# Editing a minibinder against a DUF1850 domain-containing protein

The target was a DUF1850 domain-containing protein from Rhodobacterales.

Target sequence: MPAATLSVTEVGSGRTLATFDVPDGAGWCVLWHHSVQGFEVADCYENRDGRMVLVRAHLPDFAAGLDHIPGRGRQVSDGQGGYWIEDIDEAVPGDAYVLRPGAGFVDHRIRMGEAEVSLSGQVSRARARVRIALTGD

Starting binder sequence: MKLFKANVLVFFSKNPEIDEFDEDLVVGQEYFSIYAYKESLEEAIKIVADFFKKYIKSHPNVLEIVLDFYEGGLFLESYVLNKKLELIKIND

All structures and outcomes here were computed, and none was measured in an experiment.

## F21→L + D68→K

With F21→L + D68→K, the binder was far less likely to bind than the starting design, by the model. Binder F21 had rested against target R127, and binder D68 had formed a salt bridge with target R100. No reliable pose emerged. Lysine facing arginine suggested charge repulsion, but neither edit was tested alone.

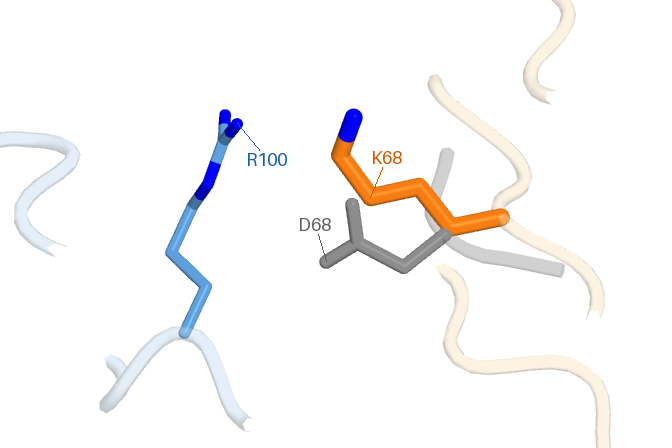
D68→K beside target R100, with the old side chain gray, the new one orange and the target blue. Each close-up shows one of several predicted models, with close polar atoms joined by dashes; some don't hold up in repeat predictions, and the text doesn't count them.

## Y31→S

Y31→S made the modelled interaction much weaker. On the binder's second strand, tyrosine had touched target W32, V106 and H108, whereas serine reached only W32. The pose shifted, and binder K5 lost its salt bridge to target D43. The ring probably helped seat the binder.

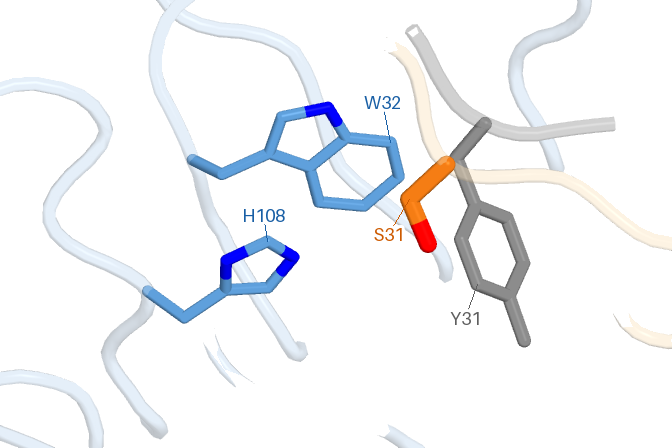
Y31→S near target W32 and H108, with the old binder overlaid on the new pose.

## Q29→E

The modelled interaction weakened with Q29→E. This second-strand position kept its hydrogen bond to the backbone of target A103 and added contact with target F105, while binder L3 and L9 lost target I69 and R100, respectively. The mixed changes offered no clear explanation.

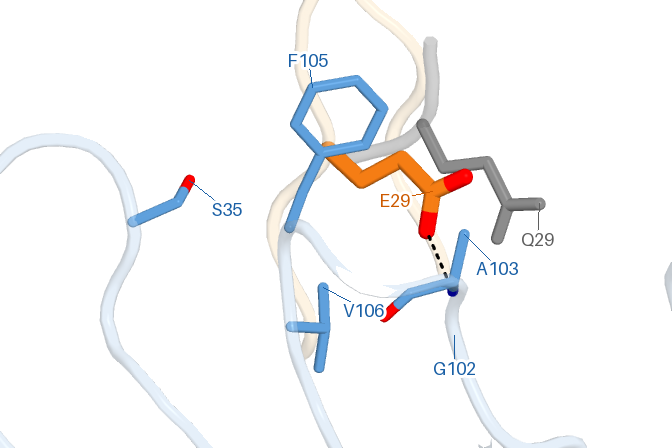
Q29→E among target S35, G102, A103, F105 and V106.

## F32→A

F32→A left the binder less likely to bind, by the model. Alanine, on the second strand, still met target F62 and also reached target P60, but the salt bridge from binder K5 to target D43 disappeared. A methyl group presumably buried less surface than the ring had.

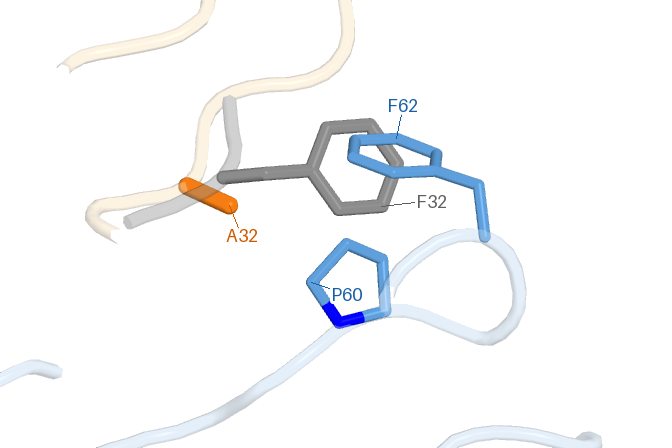
F32→A near target P60 and F62, with the old binder overlaid on the new pose.

## L9→T + F32→W

Together, L9→T + F32→W weakened the modelled interaction. First-strand leucine had lain against target R100 and G102, but the smaller, polar threonine only grazed R100. Tryptophan met target V36 instead of F62. Either edit could have been responsible.

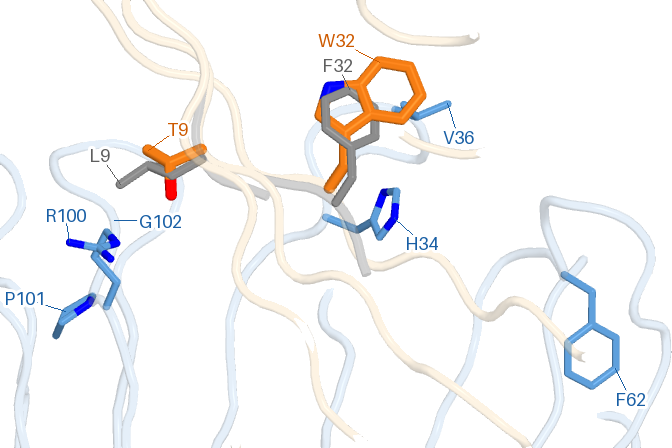
L9→T + F32→W with target H34, V36, F62, R100, P101 and G102.

## Y31→L

By the model, Y31→L made binding less likely. Leucine retained target W32, V106 and H108 as neighbors, so lost partners did not explain the result. Its milder effect compared with serine suggested that nonpolar bulk partly replaced the aromatic ring.

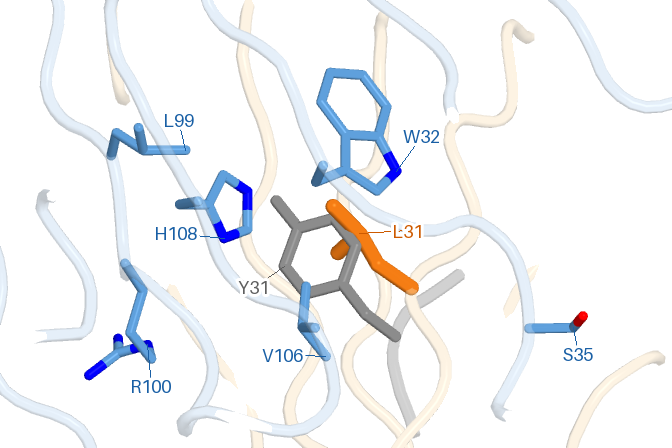
Y31→L among target W32, S35, L99, R100, V106 and H108.

## L9→I + Y70→F

The modelled interaction became far weaker with L9→I + Y70→F. Isoleucine kept target R100 but lost G102. On the third strand, phenylalanine still touched target V98 but lacked the hydroxyl that had bonded to its backbone. That bond plausibly mattered, although the variant did not isolate it.

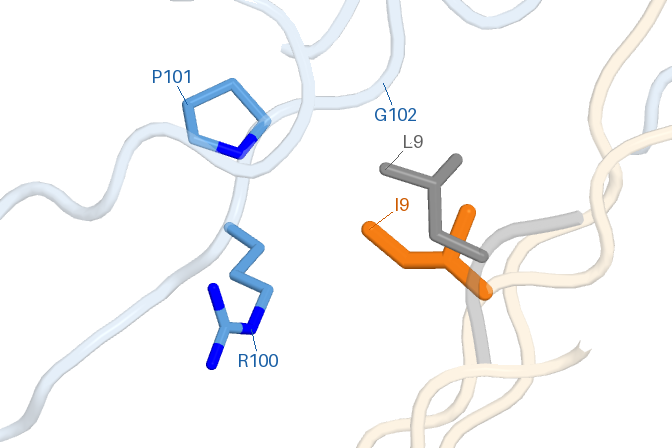
L9→I beside target R100, P101 and G102.

## E23→G + D92→L

The loop edits E23→G + D92→L lowered the modelled likelihood of binding. Glycine gave up glutamate's hydrogen bond to the backbone of target A126 and made no lasting contact. At the binder's end, a backbone hydrogen bond to target R129 gave way to simple packing. Either lost bond could have contributed.

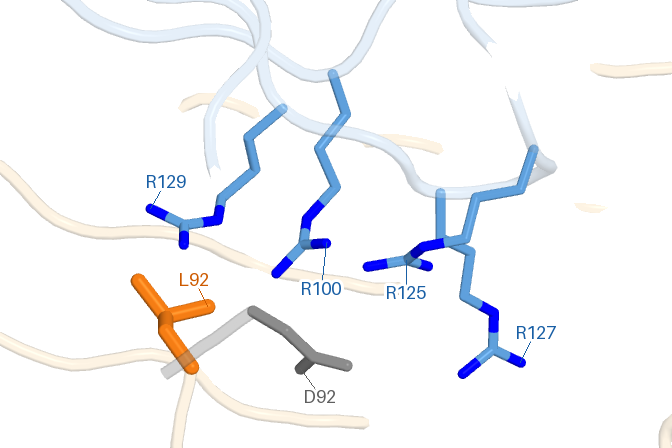
D92→L near target R100, R125, R127 and R129.

## E23→R

E23→R gave a weaker modelled interaction. Arginine lost the bond to target A126 and only brushed it and R125, while binder F21 lost target R127. A positive side chain probably suited this arginine-rich target loop poorly.

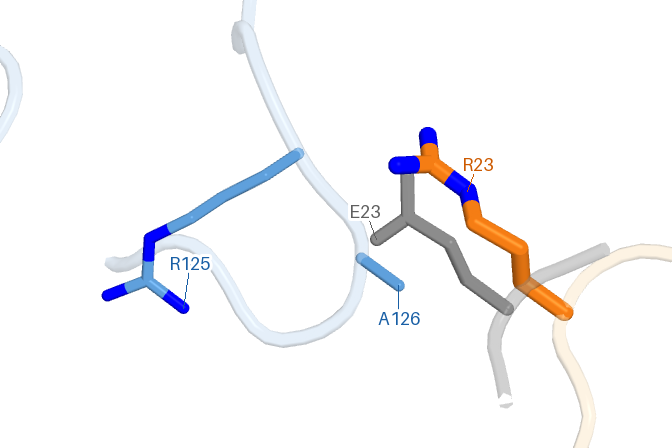
E23→R beside target R125 and A126.

## E30→P

Binding became far less likely with E30→P, by the model. Glutamate had touched target S35, but the variant could not be placed with confidence. Proline lacks an amide hydrogen and restricts the backbone, so it may have distorted the binder's second strand.

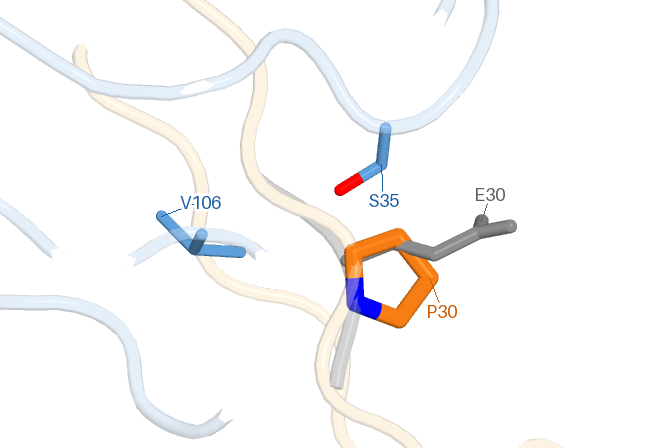
E30→P near target S35 and V106.

## S33→T

S33→T strengthened the modelled interaction and replaced the starting design as the current lead. Serine had only skimmed target W32 and P60, whereas threonine's backbone hydrogen-bonded to target H34. Binder Y31 gained a bond between its backbone and that of target S35, and binder F32 reached target S35 and V36. Threonine's branched side chain favors extended conformations and may have steadied the second strand.

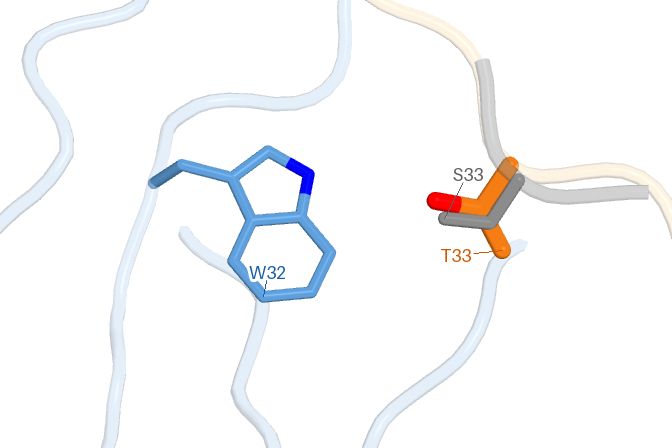
S33→T beside target W32.

## F75→L

Added to the current lead, F75→L made binding more likely, by the model, and was carried forward. On the fourth strand, phenylalanine had scarcely reached target R129, while leucine settled against target V98. A nonpolar contact apparently served better than a marginal one.

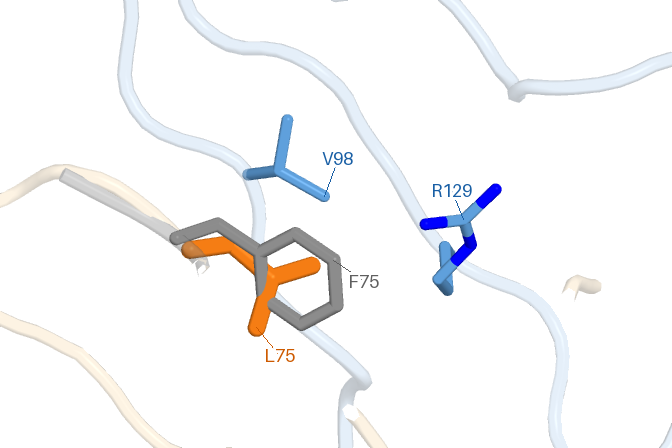
F75→L with target V98 and R129.

## F51→Y

F51→Y left the modelled interaction about the same and was not kept. In the binder's helix, phenylalanine had touched target F62 and L66, but tyrosine found no stable partner. Binder K38 also lost a salt bridge to target D67. These contacts seemed dispensable here.

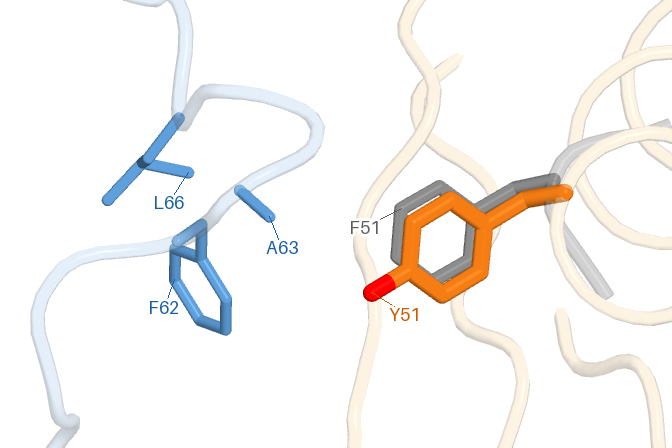
F51→Y near target F62, A63 and L66.

## K38→R

The K38→R variant was about as likely to bind as the current lead, by the model, so lysine stayed. Both side chains reached from the second strand to form a salt bridge with target D67, consistent with their shared positive charge.

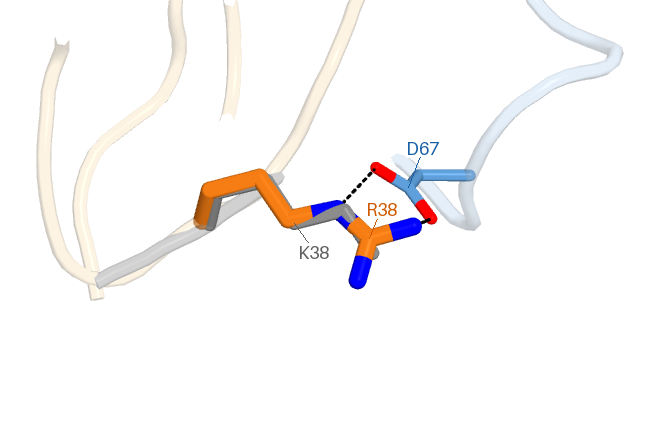
K38→R beside target D67.

## F21→Y

With F21→Y, the modelled interaction got weaker. In the current lead, this loop phenylalanine touched target A126 and R127. Tyrosine kept only R127, and binder F11 also lost A126. The added hydroxyl may have disturbed how both rings fitted there.

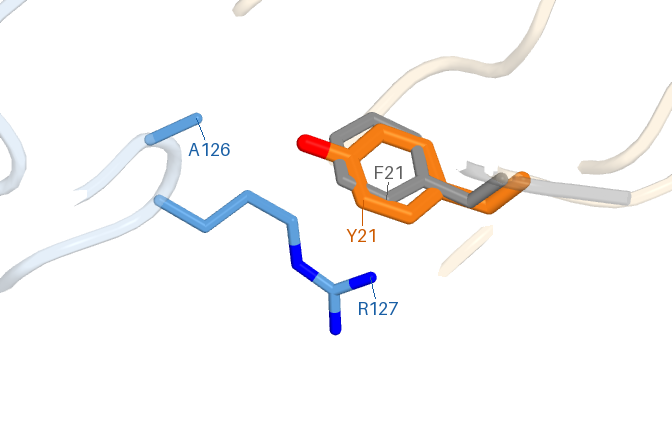
F21→Y against target A126 and R127.

## E23→L

E23→L made the binder less likely to bind, by the model. Leucine stayed against target A126 but could not hydrogen-bond to its backbone. Glycine and arginine had lost the same bond, suggesting that contact alone was insufficient at this position.

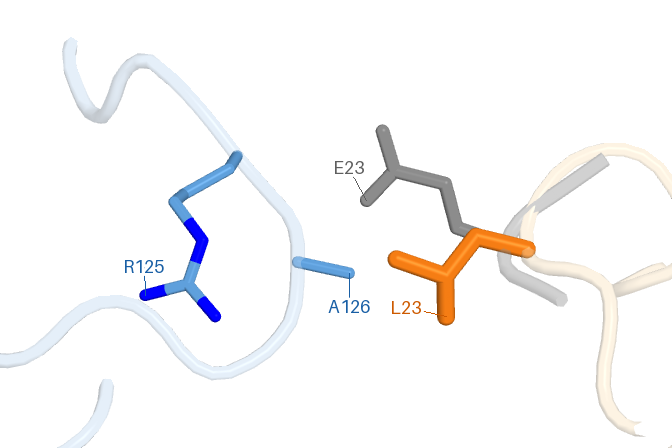
E23→L near target R125 and A126.

## E64→D

The modelled interaction was essentially unchanged by E64→D, and the current lead stood. Although shorter, aspartate preserved the third strand's salt bridge to target R127, so either acid appeared to have enough reach.

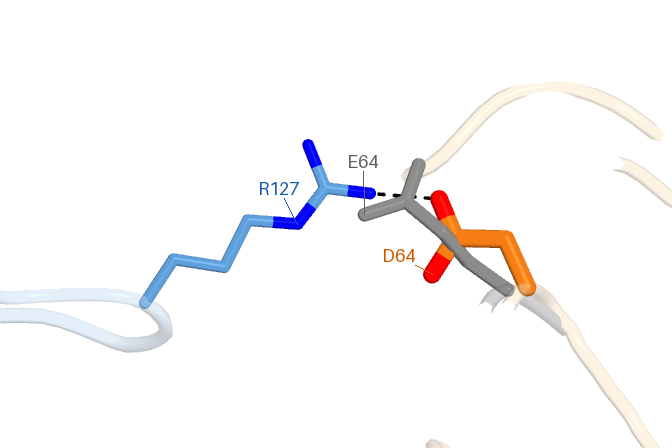
E64→D beside target R127.

## F32→T + Y70→R

F32→T + Y70→R greatly weakened the modelled interaction. Threonine kept target F62 but lost H34, S35 and V36. Arginine still touched target Y97 but dropped the bond to the V98 backbone. Binder Y31 also lost its backbone bond to target S35. The cost could not be divided between the edits.

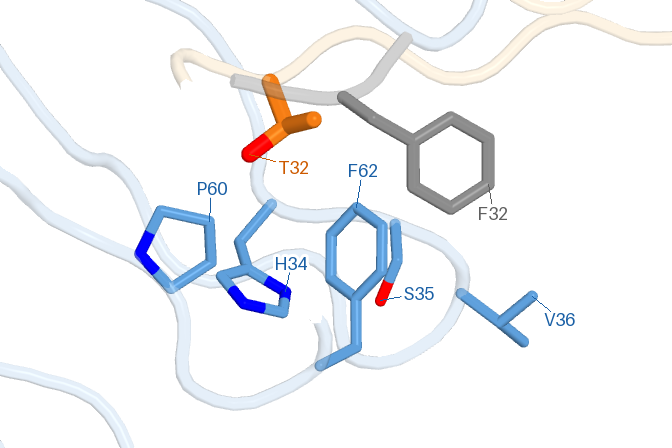
F32→T among target H34, S35, V36, P60 and F62.

## Q29→S + G73→H

The Q29→S + G73→H variant was more likely to bind, by the model, and became the current lead. Serine preserved glutamine's contact and hydrogen bond with target A103. In a binder loop, glycine had hardly reached target V92, A96 and Y97. Histidine hydrogen-bonded to target Y45 and E90 and nestled against Y45, L54, V92 and Y97. Filling this site with a polar ring probably helped, but the edits were not separated and contacts also changed elsewhere.

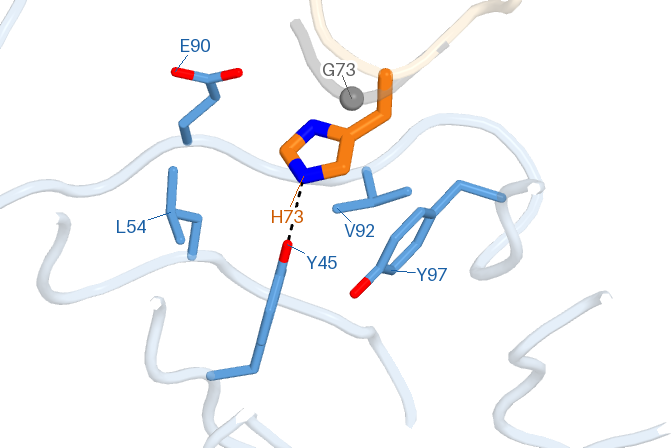
G73→H among target Y45, L54, E90, V92 and Y97.

## Q29→S + S33→T + G73→H + F75→L

The best design overall carried these four edits and was far more likely to bind than the start, by the model.

Final binder sequence: MKLFKANVLVFFSKNPEIDEFDEDLVVGSEYFTIYAYKESLEEAIKIVADFFKKYIKSHPNVLEIVLDFYEGHLLLESYVLNKKLELIKIND

In its confidently predicted interface, binder T33, Y35 and Y37 paired backbones with target D61, F62 and A64. Binder T33 now also bonded to target H58 and no longer to H34, so its earlier contacts had not been fixed.

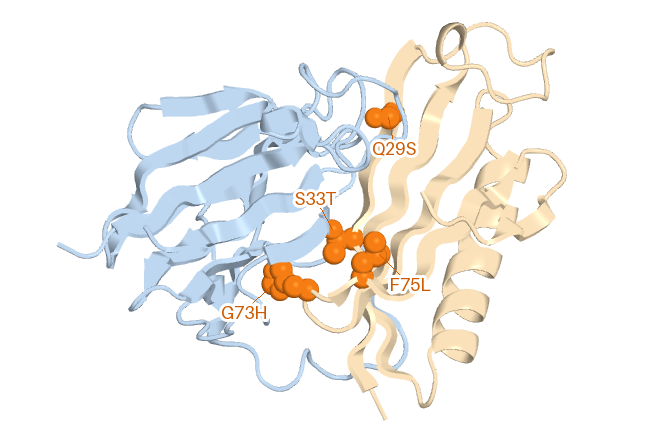
The final complex, with the target pale blue, the binder pale orange and the edited side chains as orange spheres.

## What this target wanted from a binder

Along the binder's second strand, the predictions favored an extended backbone free to pair with the target, a neutral hydrogen-bonding residue at 29, tyrosine at 31, phenylalanine at 32 and threonine at 33. They also favored leucine at 75 against target V98 and, tested only alongside serine at 29, histidine at 73 against target Y45 and E90.

Near target A126 and R127, they favored phenylalanine at binder position 21 and glutamate at 23, and accepted either acid at 64. Paired edits gave less certain support for keeping binder L9, D68, Y70 and D92. Position 38 tolerated lysine or arginine, and 51 phenylalanine or tyrosine.

The predictions argued against proline at 30, glutamate at 29, smaller side chains at 31 or 32, positive charges facing the target's arginines, and edits that removed the hydrogen bonds to the backbone of target V98 or A126.